Mutations in a nanobody designed against a DUF1653 domain-containing protein

The nanobody covered a surface made of the target's proline-rich N-terminal segment, a loop with the strands on either side, and part of a helix. The target was a DUF1653 domain-containing protein from Xanthomonadaceae, possibly a single domain of it.

Target sequence: MDHLPPLPSLALGQYRHFKGGRYEVLGVVRSSETLEPLVLYRPLDSDIGMWVRPYAMFVEQVEVKGIERPRFEFVE

Starting nanobody: QVQLQESGGGLVQAGGSLRLSCAASGTISSVPAMGWYRQAPGKEREFVATIYRSGFTEYADSVKGRFTISRDNAKNTVYLQMNSLKPEDTAVYYCAVFKAGEKLTSYWGQGTQVTVSS

The predicted pose of the binder on its target:
């Protein structure tokens, strides 16, 4: 246990998706099946519950009309 | 159980390169995470790099941009390409394999010495 790779850090709080949706990041967790880091988050614009997404996909850049932008941008 | 065979360590001048390899064998069909740790004399073992089955990688800040971890899933082998080596990279490098399940299990190699001369 003491030697597991560290979970990557991610600012907790409000994010904006590049398509405009608002989300709250609640933490970074680890899949018990794959050991891969996952971001635990929830949409702020609806009450449908919590979601997980691989950390790599959460923090990646996306290309929008030829411009690279963060998929999720920290707001507060 | 799982056995780990490390290779590729040695003596190199500062600025040089080395490539470490670690083959996993035994009773393991799928390896969710493989990585490298290191321990310098008088220091605690520290995280260097991990690669997951998905291809996602993580690096300690001290090695980002200089080290590259990769894996060959068919051979259950992990590699560490170490470039721009510095004297502070001198350590015993350990291969680690992590197995998911009801209990998390870690397996460790015997270590391979990397010595970087100034």
């Amino acid at each position: 246990m003491d030697h597991l790779p560290p979970l990557p850090s991610l600012a907790l709080g409000q994010y904006r998706h590049f398509k405009g949706g608002r989300y709250e990041v609640l933490g970074v967790v680890r899949s018990s099946e794959t050991l891969e880091p996952l971001v635990l988050y929830r949409p702020l614009d609806s009450d449908i519950g919590m979601w997980v997404r691989p950390y790599a996909m959460f923090v990646e850049q996306v290309e929008v009309k030829g411009i690279e932008r963060p998929r999720f941008e920290f707001v507060e | 159980q799982v056995q780990l065979q490390e290779s590729g360590g040695g003596l190199v001048q500062a600025g040089g390169s080395l490539r470490l390899s670690c083959a996993a064998s035994g009773t393991i069909s799928s390896v969710p995470a493989m990585g490298w740790y290191r321990q310098a004399p008088g220091k605690e073992r520290e995280f260097v790099a991990t690669i997951y089955r998905s291809g996602f990688t993580e690096y300690a800040d001290s090695v980002k941009g200089r080290f590259t971890i990769s894996r060959d899933n068919a051979k259950n082998t992990v590699y560490l390409q170490m470039n721009s080596l510095k004297p502070e990279d001198t350590a015993v490098y350990y291969c680690a394999v992590f197995k998911a399940g009801e209990k998390l299990t870690s397996y460790w190699g015997q270590g391979t010495q990397v010595t970087v001369s100034s």

Residues were numbered sequentially along each chain, without an antibody numbering scheme. On the target, the surface ran from the N-terminus to Pro8, continued between Arg30 and Pro37, and included Tyr55 and Ala56 in the helix. All structures and effects on binding were computed, and none was measured. Each mutant was made from the best design so far and compared with it.

The first mutant combined F56L and F98S. Binder Phe56, in CDR2, had rested against target Glu36, Pro37, Tyr55 and Ala56, while Phe98, in CDR3, had covered target His3, Leu4 and Pro5. With both mutations, the binder was predicted to hold the target less firmly, and they were dropped. No reliable binding arrangement emerged. Losing aromatic rings at separate parts of the interface probably removed too much nonpolar contact, although the two effects could not be separated.

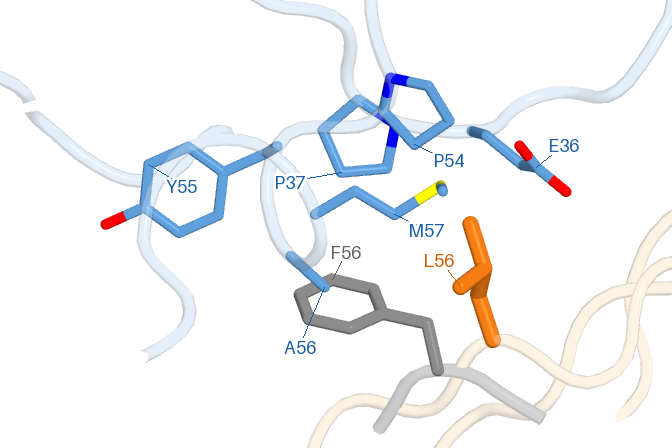
F56L near target Glu36, Pro37, Tyr55 and Ala56, with the old side chain in gray, the new one in orange and target residues in blue. Only one of the repeated predictions is pictured each time, with dashes for its possible hydrogen bonds; only those that persist from model to model count as bonds in the text.

A33R replaced a small CDR1 residue that touched target Leu35. Under this mutation, predicted binding was worse, and Ala33 stayed. The binder could not be placed on the target with confidence. A long, charged arginine may have had neither room nor a suitable partner beside the leucine.

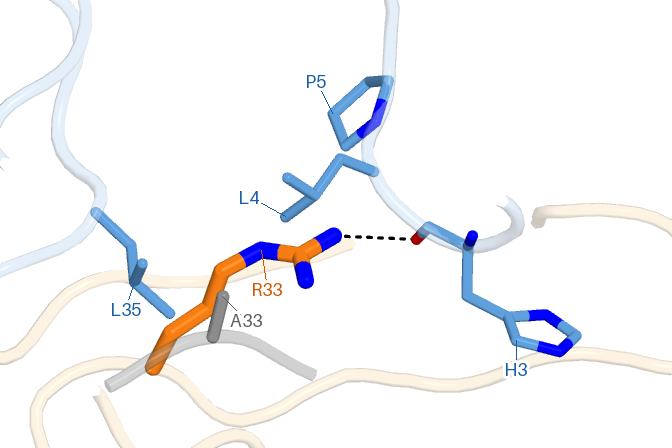
A33R with target His3, Leu4, Pro5 and Leu35.

Y52Q altered the CDR2 tyrosine that lay along target Leu35, Glu36 and Pro37 and hydrogen-bonded to target Arg30. The predicted effect on binding was unfavorable, and the mutation was discarded. The modelled complex was too uncertain to assign contacts. Glutamine can form hydrogen bonds, but it presumably could not replace the broad ring face against this strand.

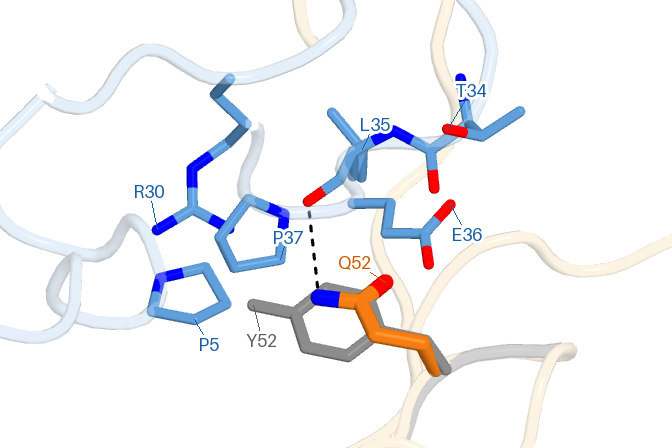
Y52Q with target Arg30, Leu35, Glu36 and Pro37.

Y52D put an acidic residue in place of the same tyrosine, the partner of target Arg30 and the adjoining strand. With it, the binder was expected to grip the target less firmly, so Tyr52 remained. Again there was no dependable placement. Aspartate could in principle pair with Arg30, but it is short, lacks a ring and may have been repelled by target Glu36.

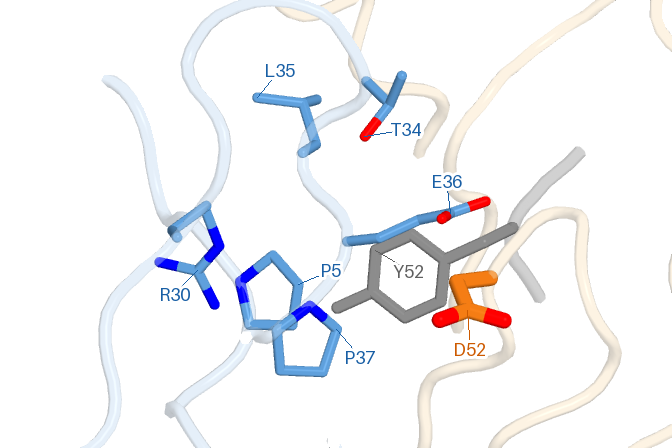
Y52D with target Arg30, Leu35, Glu36 and Pro37.

L104Y enlarged a CDR3 residue that contacted target Leu4 and Leu35. Under this mutation, modelled binding was essentially unaffected, and the starting design remained the best so far. Tyr104 kept both leucine contacts and also reached target Asp2, but binder Phe98 lost its contact with target Leu4. The gain and the loss may have offset each other.

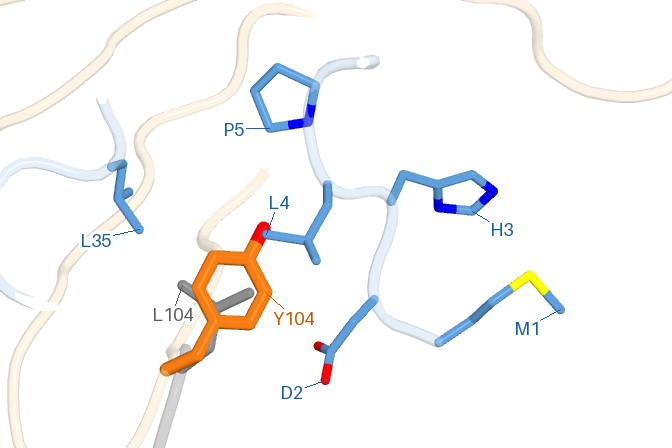
L104Y with target Asp2, Leu4 and Leu35.

T50V changed a CDR2 threonine that sat against target Pro5. Its computed effect on binding was favorable, and this mutant became the best design so far. Val50 still touched Pro5, and binder Glu58 now met target Pro8. Valine has nearly the shape of threonine, with a methyl group in place of the hydroxyl, so it probably made a better neighbor for the nonpolar proline ring.

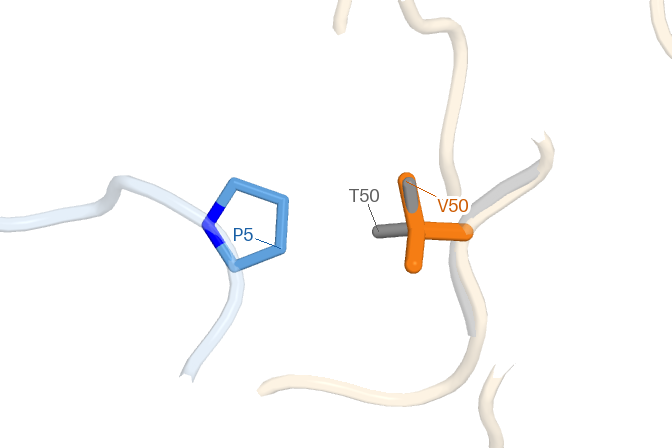
T50V beside target Pro5.

F56L was then made alone on the Val50 design, replacing the ring that spanned target Glu36, Pro37, Tyr55 and Ala56. With this mutation, the binder was predicted to hold the target more weakly, and Phe56 was retained. Leu56 only grazed Glu36 and Ala56 and no longer engaged Pro37 or Tyr55. Hydrophobicity alone seemed insufficient here, probably because bridging the strand and the helix required the reach and flat face of a ring.

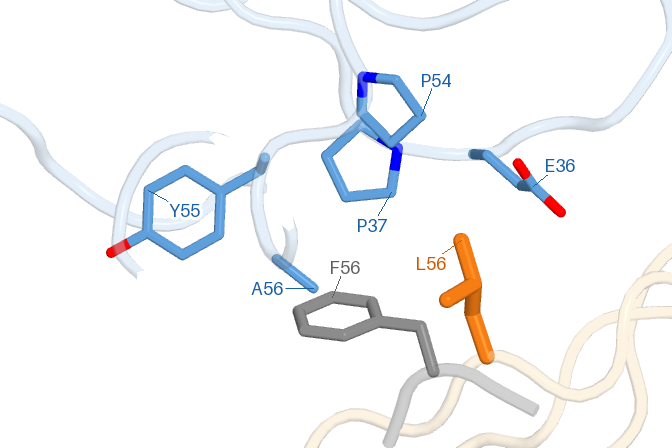
F56L with target Glu36, Pro37, Tyr55 and Ala56.

Y52P and S54R were introduced together in CDR2. Binder Tyr52 had contacted target Arg30 and the strand from Leu35 to Pro37, and Ser54 had hydrogen-bonded to target Glu36. Under this pair, predicted binding was far worse, and neither mutation was kept. No credible complex was obtained. Proline removed the aromatic ring and may have distorted the loop, while arginine, despite a charge complementary to Glu36, may have been too large for the serine's place.

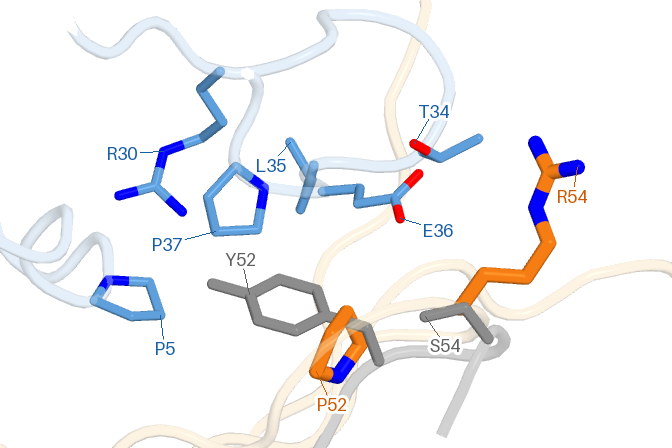
Y52P and S54R with target Arg30, Leu35, Glu36 and Pro37.

E58F replaced the CDR2 glutamate that touched target Pro8. The modelled effect on binding was favorable, and the design with Val50 and Phe58 became the best so far. Phe58 extended along target Pro6, Leu7 and Pro8. Aromatic rings stack well on prolines, and this nonpolar stretch probably suited phenylalanine better than a carboxylate. The hydrogen bond from binder Tyr52 to target Arg30 disappeared, which suggested that it was not essential.

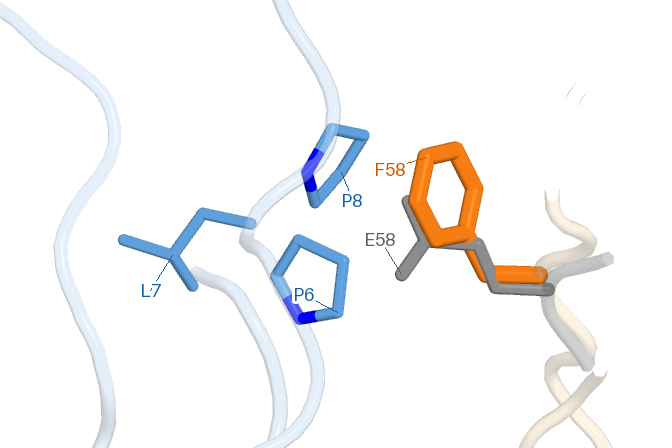
E58F with target Pro6, Leu7 and Pro8.

The next mutant paired V31A with F58V. Binder Val31, in CDR1, had made no lasting contact with the target, whereas Phe58 had lain along target Pro6, Leu7 and Pro8. With these mutations, the binder was expected to hold the target less firmly, and both were set aside. Ala31 also stayed clear of the target, and Val58 merely brushed Pro6. The shorter reach at position 58 was the likelier cause, although an indirect effect of V31A was not excluded.

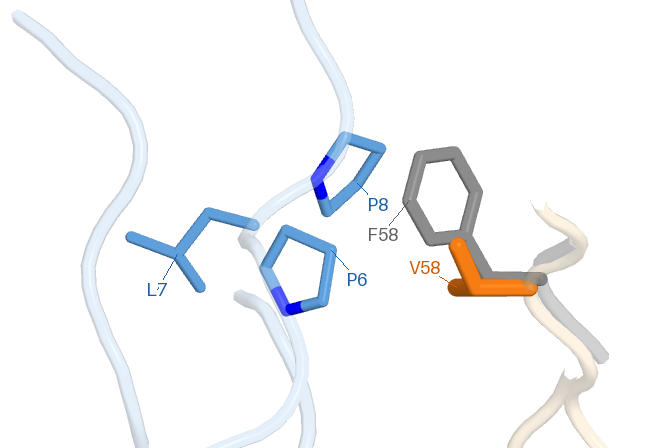
F58V with target Pro6, Leu7 and Pro8.

F58V was also combined with S54G, changing both the ring over target Pro6 to Pro8 and the serine hydrogen-bonded to target Glu36. Under this combination, computed binding was far worse, and the best design so far was unchanged. Val58 again made only glancing contact with Pro6, and Gly54 had no persistent partner. The drop exceeded that of the previous mutant, suggesting a further cost from the missing hydrogen bond or a more flexible loop, but S54G was not tested alone.

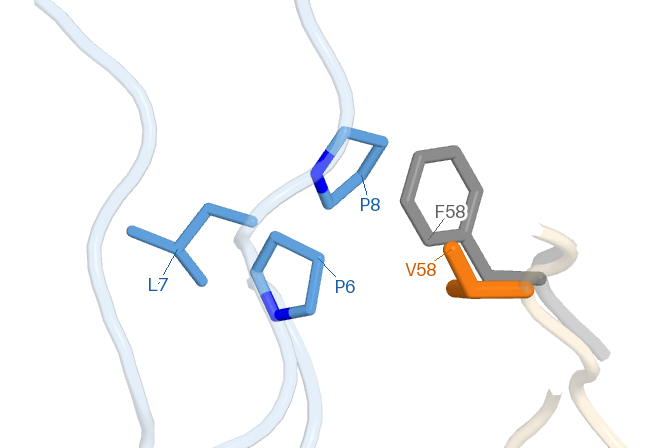
F58V, from the mutant also carrying S54G, with target Pro6, Leu7 and Pro8.

F56Y added a hydroxyl to the binder ring that, in the current design, contacted target Pro37, Tyr55 and Ala56. The predicted effect on binding was negligible, and Phe56 was kept. Tyr56 touched the same residues. Taken with the leucine result, this suggested that the ring mattered and that the hydroxyl was tolerated without benefit.

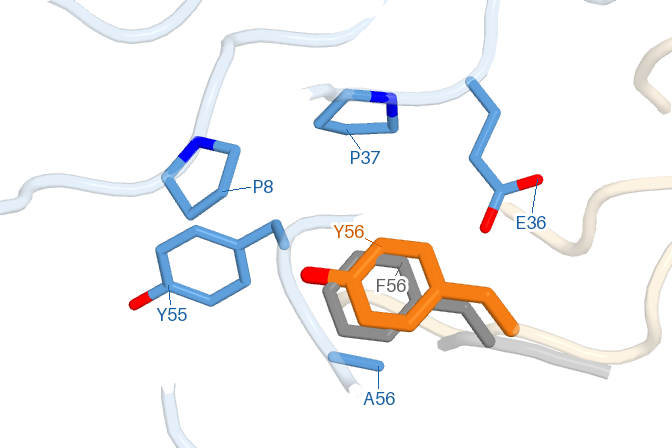
F56Y with target Glu36, Pro37, Tyr55 and Ala56.

Y52R and F56K put basic residues at two CDR2 positions. Tyr52 had covered target Leu35, Glu36 and Pro37, and Phe56 had met target Pro37, Tyr55 and Ala56. With both mutations, the binder was predicted to hold the target much less firmly, and the pair was rejected. Its position on the target was unresolved. Any attraction to Glu36 apparently failed to make up for the loss of both rings around Pro37.

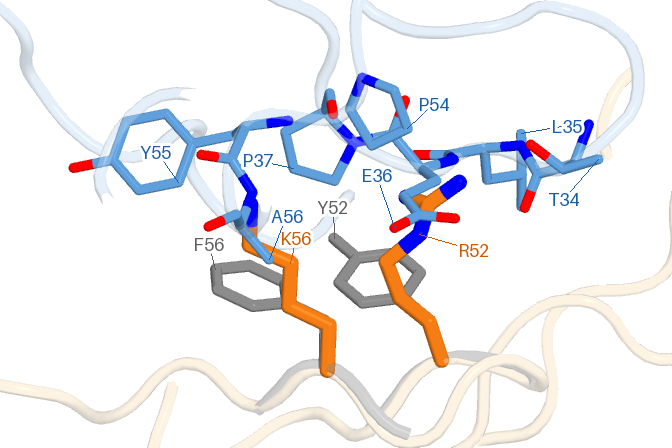
Y52R and F56K, laid onto the earlier design's pose, with target Leu35, Glu36, Pro37, Tyr55 and Ala56.

K103R exchanged one basic residue for another at a CDR3 position that had no regular contact with the target. Under this mutation, expected binding was about the same, and Lys103 was left in place. Arg103 did not engage the target either, which was consistent with a conservative change outside the interface.

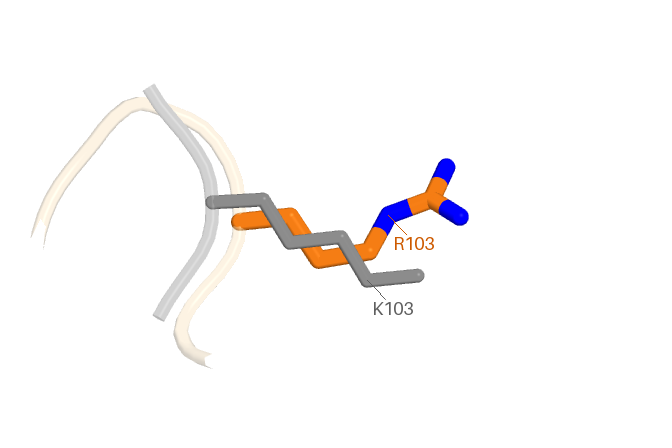
K103R, with no target residue close enough to be drawn.

Y52D was next made in the design carrying Val50 and Phe58, where Tyr52 lay against target Leu35, Glu36 and Pro37 without bonding to Arg30. The computed effect on binding was strongly unfavorable, and the tyrosine stayed. The prediction did not settle on a trustworthy complex. Since the hydrogen bond was already absent, the value of Tyr52 probably lay mainly in its ring, which every replacement tried had lacked.

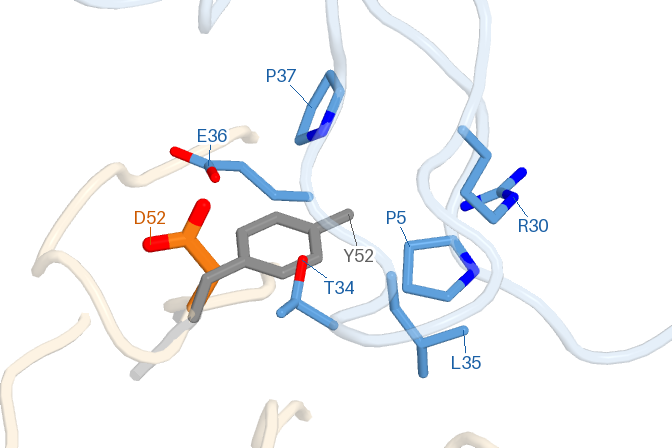
Y52D with target Arg30, Leu35, Glu36 and Pro37.

P32N and M34S were made together in CDR1. Binder Pro32 had touched target Thr34 and Leu35, while binder Met34 had no sustained contact with the target. With these mutations, the binder was predicted to hold the target more firmly, and both were carried forward. Asn32 touched the same residues as the proline, and Ser34 remained out of contact, so the contacts did not explain the gain. A change in the shape or flexibility of CDR1 was possible, but neither mutation could be credited alone.

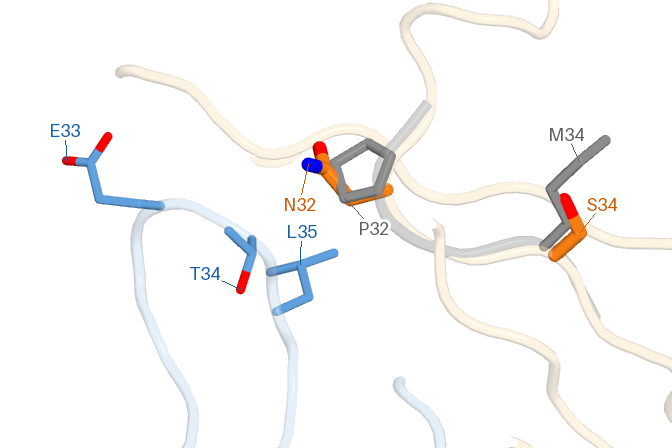
P32N and M34S with target Glu33, Thr34 and Leu35.

This mutant, carrying P32N, M34S, T50V and E58F, was the best design overall. Its predicted binding was far better than that of the starting nanobody, and its interface was modelled with moderate confidence.

Final nanobody: QVQLQESGGGLVQAGGSLRLSCAASGTISSVNASGWYRQAPGKEREFVAVIYRSGFTFYADSVKGRFTISRDNAKNTVYLQMNSLKPEDTAVYYCAVFKAGEKLTSYWGQGTQVTVSS

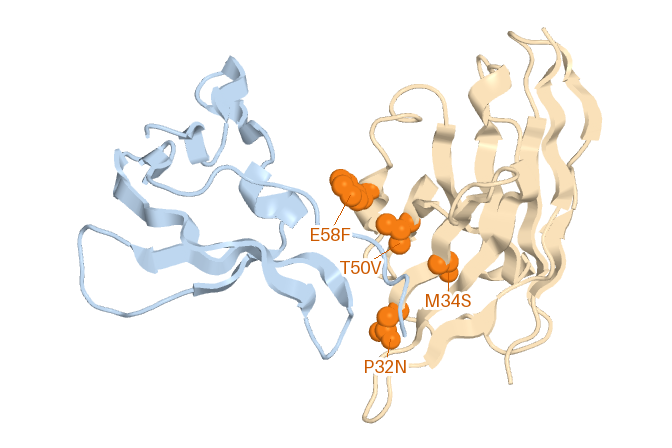
The whole final complex, with the target in pale blue, the binder in pale orange and the side chains that differ from the start as orange spheres.

Overall, the predictions favored nonpolar and aromatic side chains against the target's prolines. In the binder, this meant valine at 50 against Pro5, phenylalanine at 58 along Pro6 to Pro8, tyrosine at 52 over Leu35 to Pro37, and phenylalanine or tyrosine at 56 between Pro37 and the helix. Target Leu35 was best met by a small alanine at 33 and leucine or tyrosine at 104. Binder Ser54, bonded to target Glu36, and Phe98, over target His3 to Pro5, appeared worth keeping, although each was changed only alongside another mutation, and Asn32 and Ser34 were favored as a pair. Framework residues Tyr37 and Trp108 at target His3, Phe47 at target Pro5 and Pro6, and CDR3 Ala100 at target Leu35 completed the interface but were never varied. The predictions argued against arginine at 33, against shrinking the side chains at 56 and 58, and against trading the CDR2 rings for polar or charged residues, even with target Arg30 and Glu36 close by.